# Reading an antibody interface on a DUF1858 protein

The starting design is an antibody Fv that sits on a mostly helical patch of a DUF1858 domain-containing protein from the Asgard group. Nothing here is measured: structures and effects on binding are all predicted by a model.

Target, possibly one domain of the full protein: MSSFKERNVECILAILKKQNPATTKEIMAMRDLFPDICAGCTSGGDVILAGKELVEQGVVEREWSSTGFIWKLISSLNENA

Starting design: VH: QVQLQESGPGLVKPSETLSLTCTVSGFSVDFANIHWVRQAPGKGLEWLGVIAALDITLYNTPFTSRLTISVDTSKNQFSLKLSSVTAADTAVYYCARMEDFYFDHWGQGTLVTVSS VL: EIVLTQSPDFQSVTPKEKVTITCRASQSISSFLHWYQQKPDQSPKLLIKHASTLESGIPSRFSGSGSGTDFTLTINSLEAEDAATYYCQQFLKYPLTFGQGTKLEIK

Numbering is sequential along each chain, and antibody residues are labelled heavy or light. At the centre, heavy F101 lies against target R31, D32, P35, C38 and A39, while heavy D100 forms a salt bridge with target R31. On one side, heavy F31 covers target K25, E26 and A29, and CDR-H2 meets target M30 and L33. On the other, the light chain gathers around target P35 and D36.

## The centre and the CDR-H2 flank

Round 1. If the heavy F101K variant were made, would it lose grip on the target?

Prediction: Yes, its grip would loosen. A flexible, charged chain replaces the central ring, and the model finds no convincing placement for the variant. Lysine may be a poor partner for the nonpolar surface of target P35, C38 and A39.

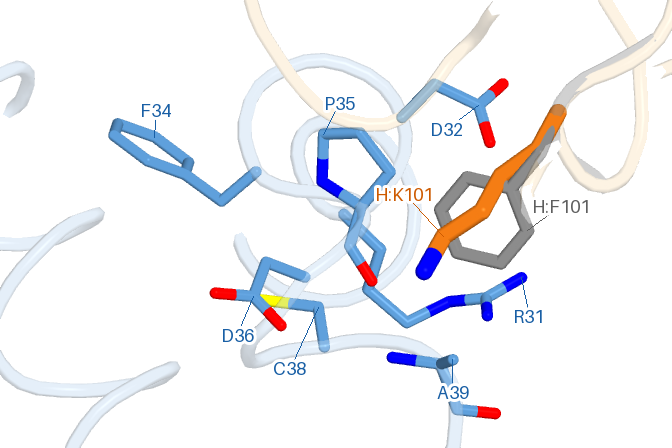
Heavy F101K laid onto the parent's pose near target R31, D32 and P35, with the old side chain gray, the new one orange and target residues blue. Dashes in these pictures mark polar contacts in a single prediction; some don't hold up in repeat predictions, and the text doesn't count them.

Round 2. Where does heavy I56V + light L92V stand relative to the parent sequence, the best design so far?

Prediction: Behind it. Heavy I56 touches target M30 and L33, and light L92 touches target D36. The shorter valines may not reach as well, but the new pose is uncertain and neither change can be singled out.

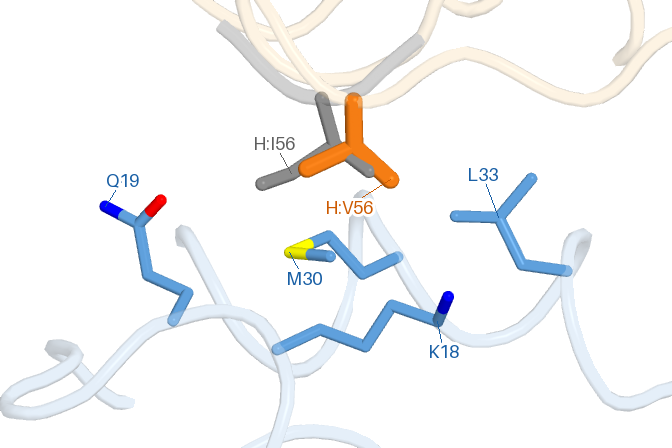
Heavy I56V beside target K18, Q19, M30 and L33.

Round 3. How does heavy I56H affect recognition of the target?

Prediction: Recognition improves. Histidine keeps the contact with target M30, trades L33 for K18 and hydrogen-bonds to Q19, while heavy L58 picks up target L33. A ring that can both pack and hydrogen-bond seems to suit this partly polar spot. Heavy I56H joins the parent sequence.

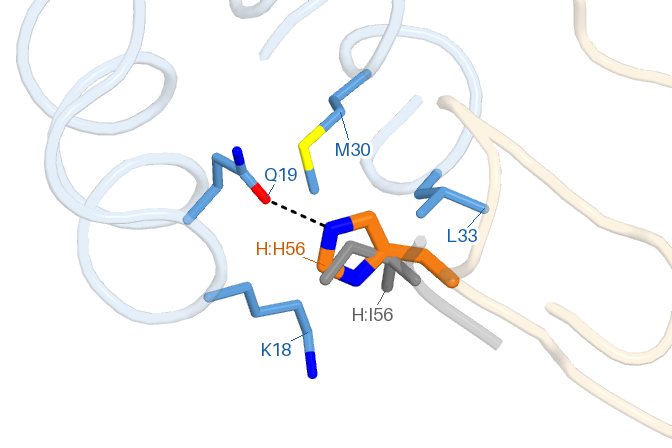
Heavy I56H beside target K18, Q19, M30 and L33.

Round 4. Would heavy F101Y cost the antibody grip?

Prediction: Yes, its grip would loosen sharply. Tyrosine adds only a hydroxyl to the central ring, yet no reliable pose emerges. The site may lack room for that group, or a partner to bond with it.

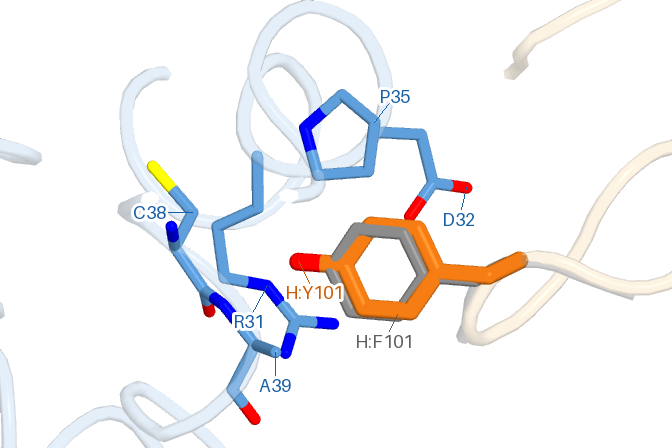
Heavy F101Y with target R31, D32, P35, C38 and A39.

Round 5. Where does heavy L54K stand against the parent sequence in binding?

Prediction: Far ahead. Neither leucine nor lysine touches the target consistently, so contacts do not explain the gain. Lysine might suit a water-facing position better, or act through longer-range electrostatics. The change is carried forward.

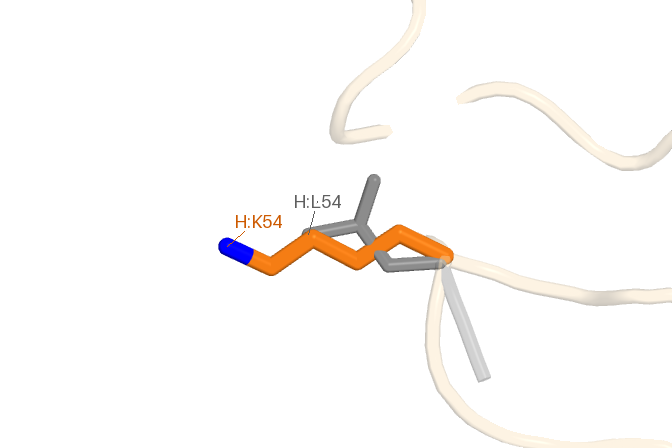
Heavy L54K, with no target residue near enough to draw.

Round 6. What does heavy F101A do to recognition?

Prediction: Recognition suffers badly. Alanine keeps the hydrogen bond from this position's backbone to target D32 but loses all the ring's packing. The backbone bond alone appears to be insufficient.

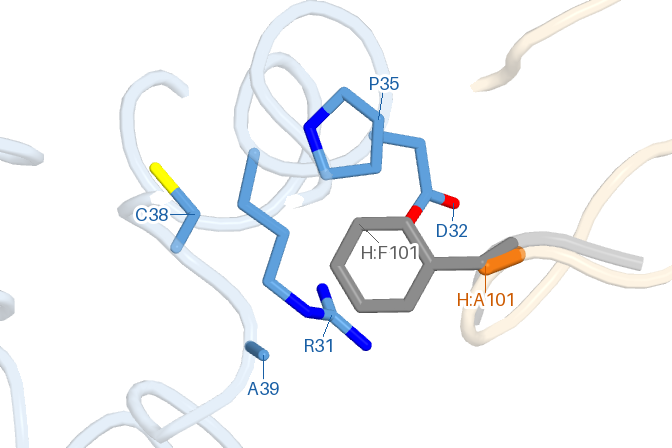
Heavy F101A with target R31, D32, P35, C38 and A39.

Round 7. If heavy H56F were made, would the grip weaken?

Prediction: Yes, it would. Phenylalanine still meets target K18 and M30 and adds L33, but cannot hydrogen-bond to Q19. Elsewhere, heavy A53 and light F91 gain contacts, while heavy F31 and light F32 lose some. The result suggests that histidine's polar bond matters more than added hydrophobic surface.

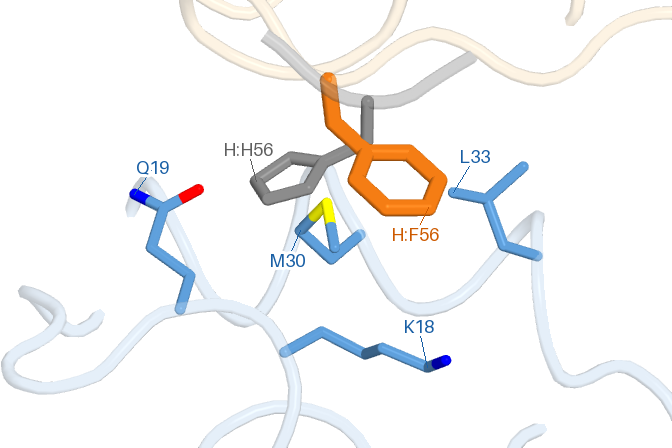
Heavy H56F beside target K18, Q19, M30 and L33.

## CDR-H3 and its light-chain neighbours

Round 8. How does heavy D100E + light F32I compare with the parent sequence?

Prediction: It falls far behind. Glutamate gives up the salt bridge to target R31 and only grazes T42. Where light F32 covers target P35, D36 and A39, isoleucine just brushes A39. Contacts around target D32 also shift: heavy N33 and F101 lose their hydrogen bonds to it, and heavy H35 gains one. Either change, or both, could be responsible.

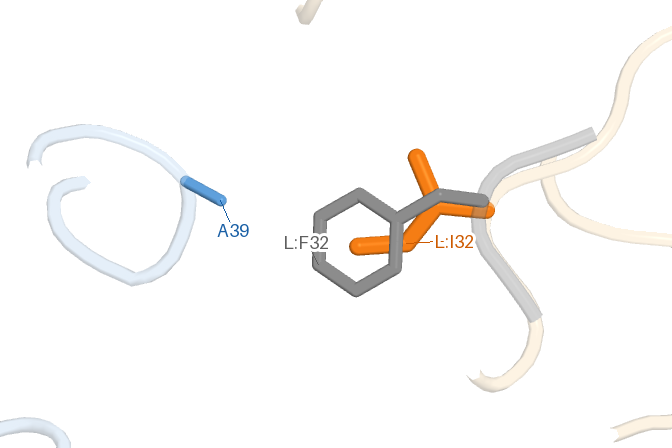
Light F32I near target A39, with the old binder laid onto the new pose.

Round 9. What is the effect of heavy F101P + light Y94F on recognition?

Prediction: Recognition suffers greatly. Proline removes both the central aromatic ring and a backbone NH, while phenylalanine lacks the hydroxyl that light Y94 can offer to the backbone of target D32. Both losses are plausible causes, but they come together and the pose is unresolved.

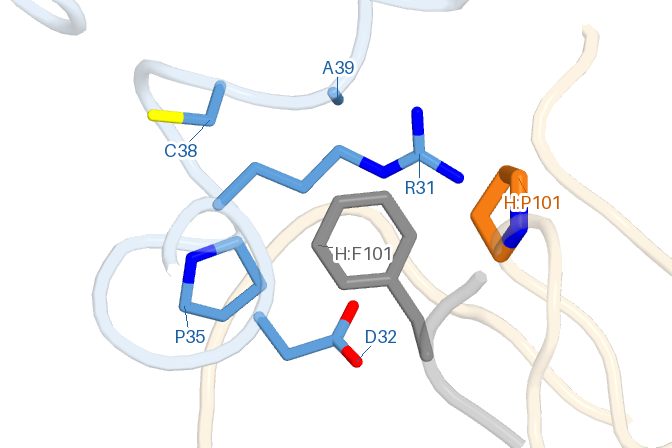
Heavy F101P with target R31, D32, P35, C38 and A39.

Round 10. Would a heavy D100K variant lose grip?

Prediction: No, its grip stays about the same. The salt bridge to target R31 disappears and lysine only skims D32, while heavy H56 gains contact with target L33. Tolerance of a charge reversal suggests that the bridge contributes little overall. The parent sequence keeps its aspartate.

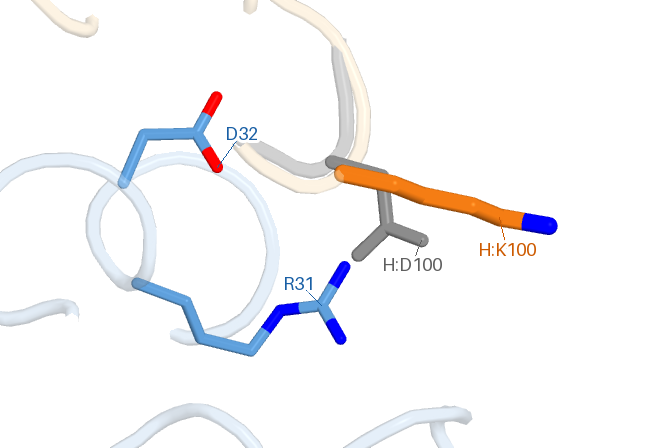
Heavy D100K near target R31 and D32.

## The aromatic residues of CDR-H1 and CDR-H3

Round 11. Where does heavy F31D place relative to the parent sequence?

Prediction: Far behind. The ring spans target K25, E26 and A29, whereas aspartate reaches only K25. The lost packing probably hurts, and a negative charge near target E26 may add to the cost.

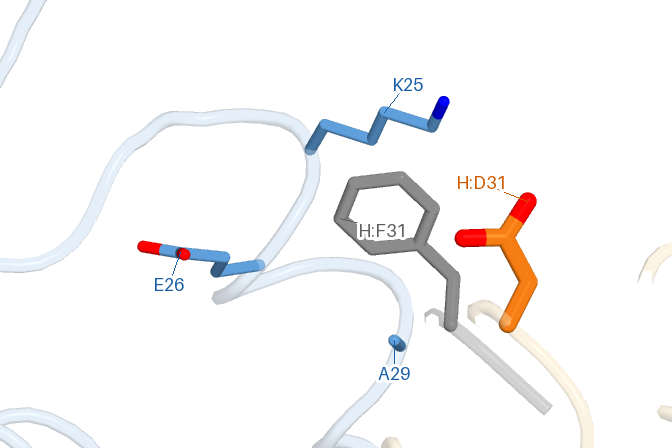
Heavy F31D beside target K25, E26 and A29.

Round 12. How well is the target recognised after heavy F101G?

Prediction: Much less well. With no side chain, glycine retains only a glancing contact with target D32. Light F91 gains contact with target D32 and P35 as light F32 lets go of P35, which apparently cannot make up for the missing ring.

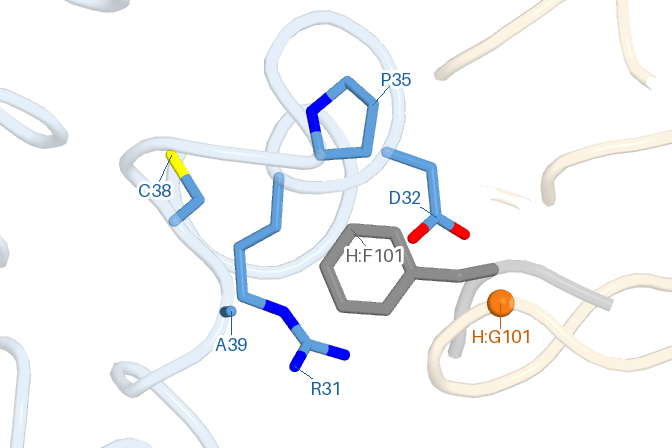
Heavy F101G with target R31, D32, P35, C38 and A39.

## Around target M30, R31 and D32

Round 13. If heavy A53L + heavy D100Q were made, would the antibody lose grip?

Prediction: No, its grip would tighten. Alanine scarcely reaches target A29 and M30, but leucine rests against both and extends to Q19 and E26. Glutamine replaces the salt bridge to target R31 with a hydrogen bond and touches T42, and heavy V50 now meets target L33. Better filling of space is a plausible explanation, though this round alone cannot divide the credit. Both changes enter the parent sequence.

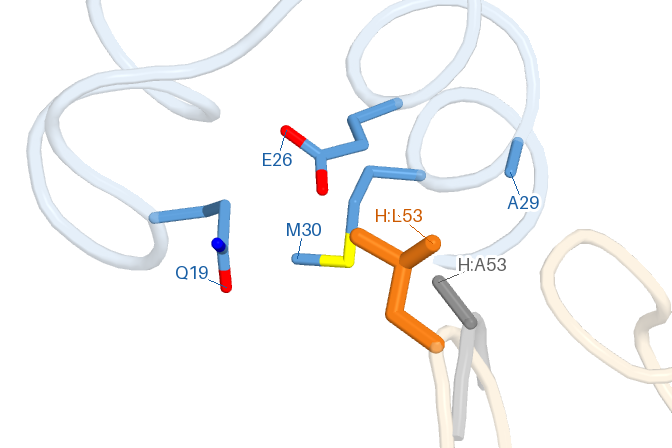
Heavy A53L beside target Q19, E26, A29 and M30.

Round 14. Where does heavy H56L + light Y94L stand against the parent sequence?

Prediction: Far behind. Heavy L56 touches target M30 and L33 but loses K18 and the bond to Q19. Light L94 loses the bond to the backbone of target D32 and the contact with P35, and hardly reaches L33. Heavy L53 also leaves target A29, and heavy Q100 stops bonding to target R31. Lost polar anchors may explain the drop, though each change's share is unknown.

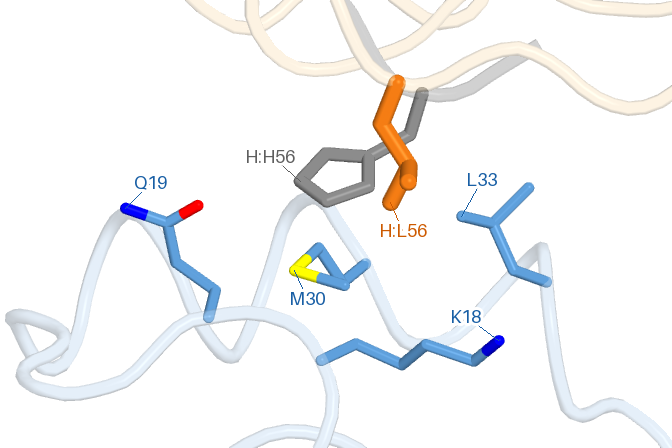
Heavy H56L beside target K18, Q19, M30 and L33.

Round 15. What happens to recognition with heavy F101D?

Prediction: Recognition suffers severely. There is no dependable pose to inspect, but aspartate is probably too short and polar to replace the ring's packing, and it may repel target D32.

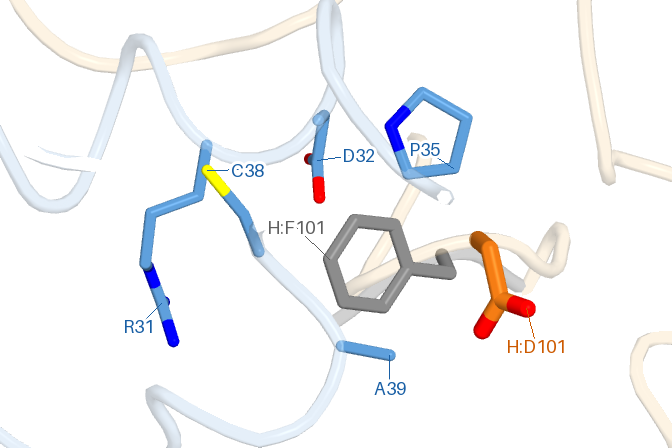
Heavy F101D laid onto the parent's pose near target R31, D32 and P35.

Round 16. Would heavy Q100D loosen the grip?

Prediction: No, the grip stays essentially level. The salt bridge to target R31 returns in place of the hydrogen bond and the T42 contact. Since this undoes half of round 13 at no clear cost, heavy A53L probably accounts for that gain. The parent sequence keeps glutamine.

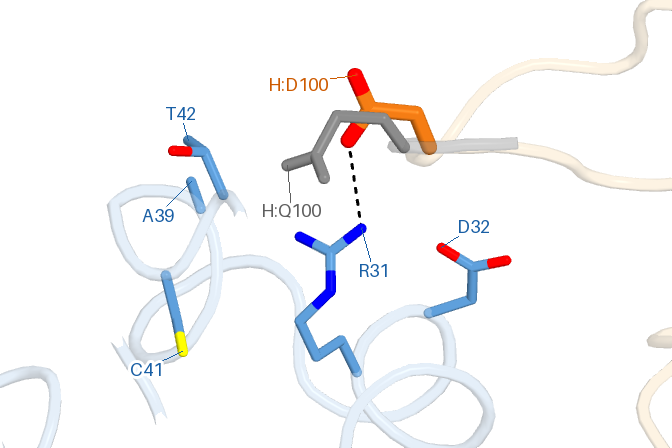
Heavy Q100D near target R31, D32, A39, C41 and T42.

## The whole interface

The best design carries heavy A53L + L54K + I56H + D100Q and an unchanged light chain. Its interface is modelled with confidence, and it is predicted to bind far better than the start.

Final design: VH: QVQLQESGPGLVKPSETLSLTCTVSGFSVDFANIHWVRQAPGKGLEWLGVIALKDHTLYNTPFTSRLTISVDTSKNQFSLKLSSVTAADTAVYYCARMEQFYFDHWGQGTLVTVSS VL: EIVLTQSPDFQSVTPKEKVTITCRASQSISSFLHWYQQKPDQSPKLLIKHASTLESGIPSRFSGSGSGTDFTLTINSLEAEDAATYYCQQFLKYPLTFGQGTKLEIK

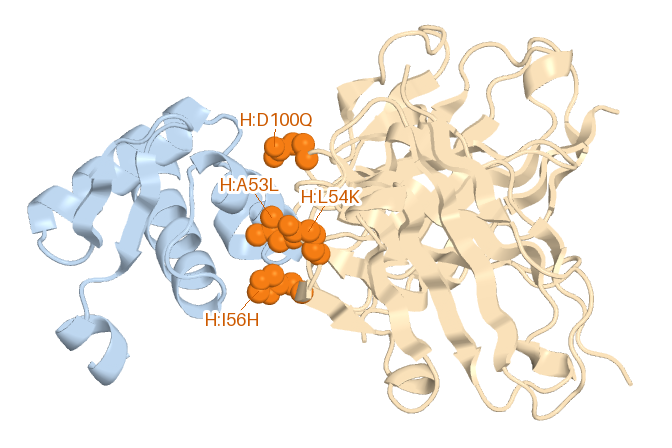
The final complex, with the target pale blue, the binder pale orange and side chains that differ from the start as orange spheres.

The predictions favor phenylalanine at heavy 101, against target R31, D32, P35, C38 and A39. Smaller or charged replacements do worse, as does tyrosine. They also favor the ring at heavy 31 over aspartate. In CDR-H2, the preferred residues are leucine at heavy 53 to fill space by target A29 and M30, histidine at heavy 56 to bond with target Q19, and lysine at heavy 54, for reasons the contacts leave open.

Heavy 100 is more forgiving, with aspartate, lysine and glutamine faring similarly. Light F32, L92 and Y94 look worth keeping, although the evidence comes only from paired changes. For predicted binding, the main things to avoid are stripping aromatic packing from the target's helices and trading the hydrogen bond at heavy 56 for a purely hydrophobic side chain.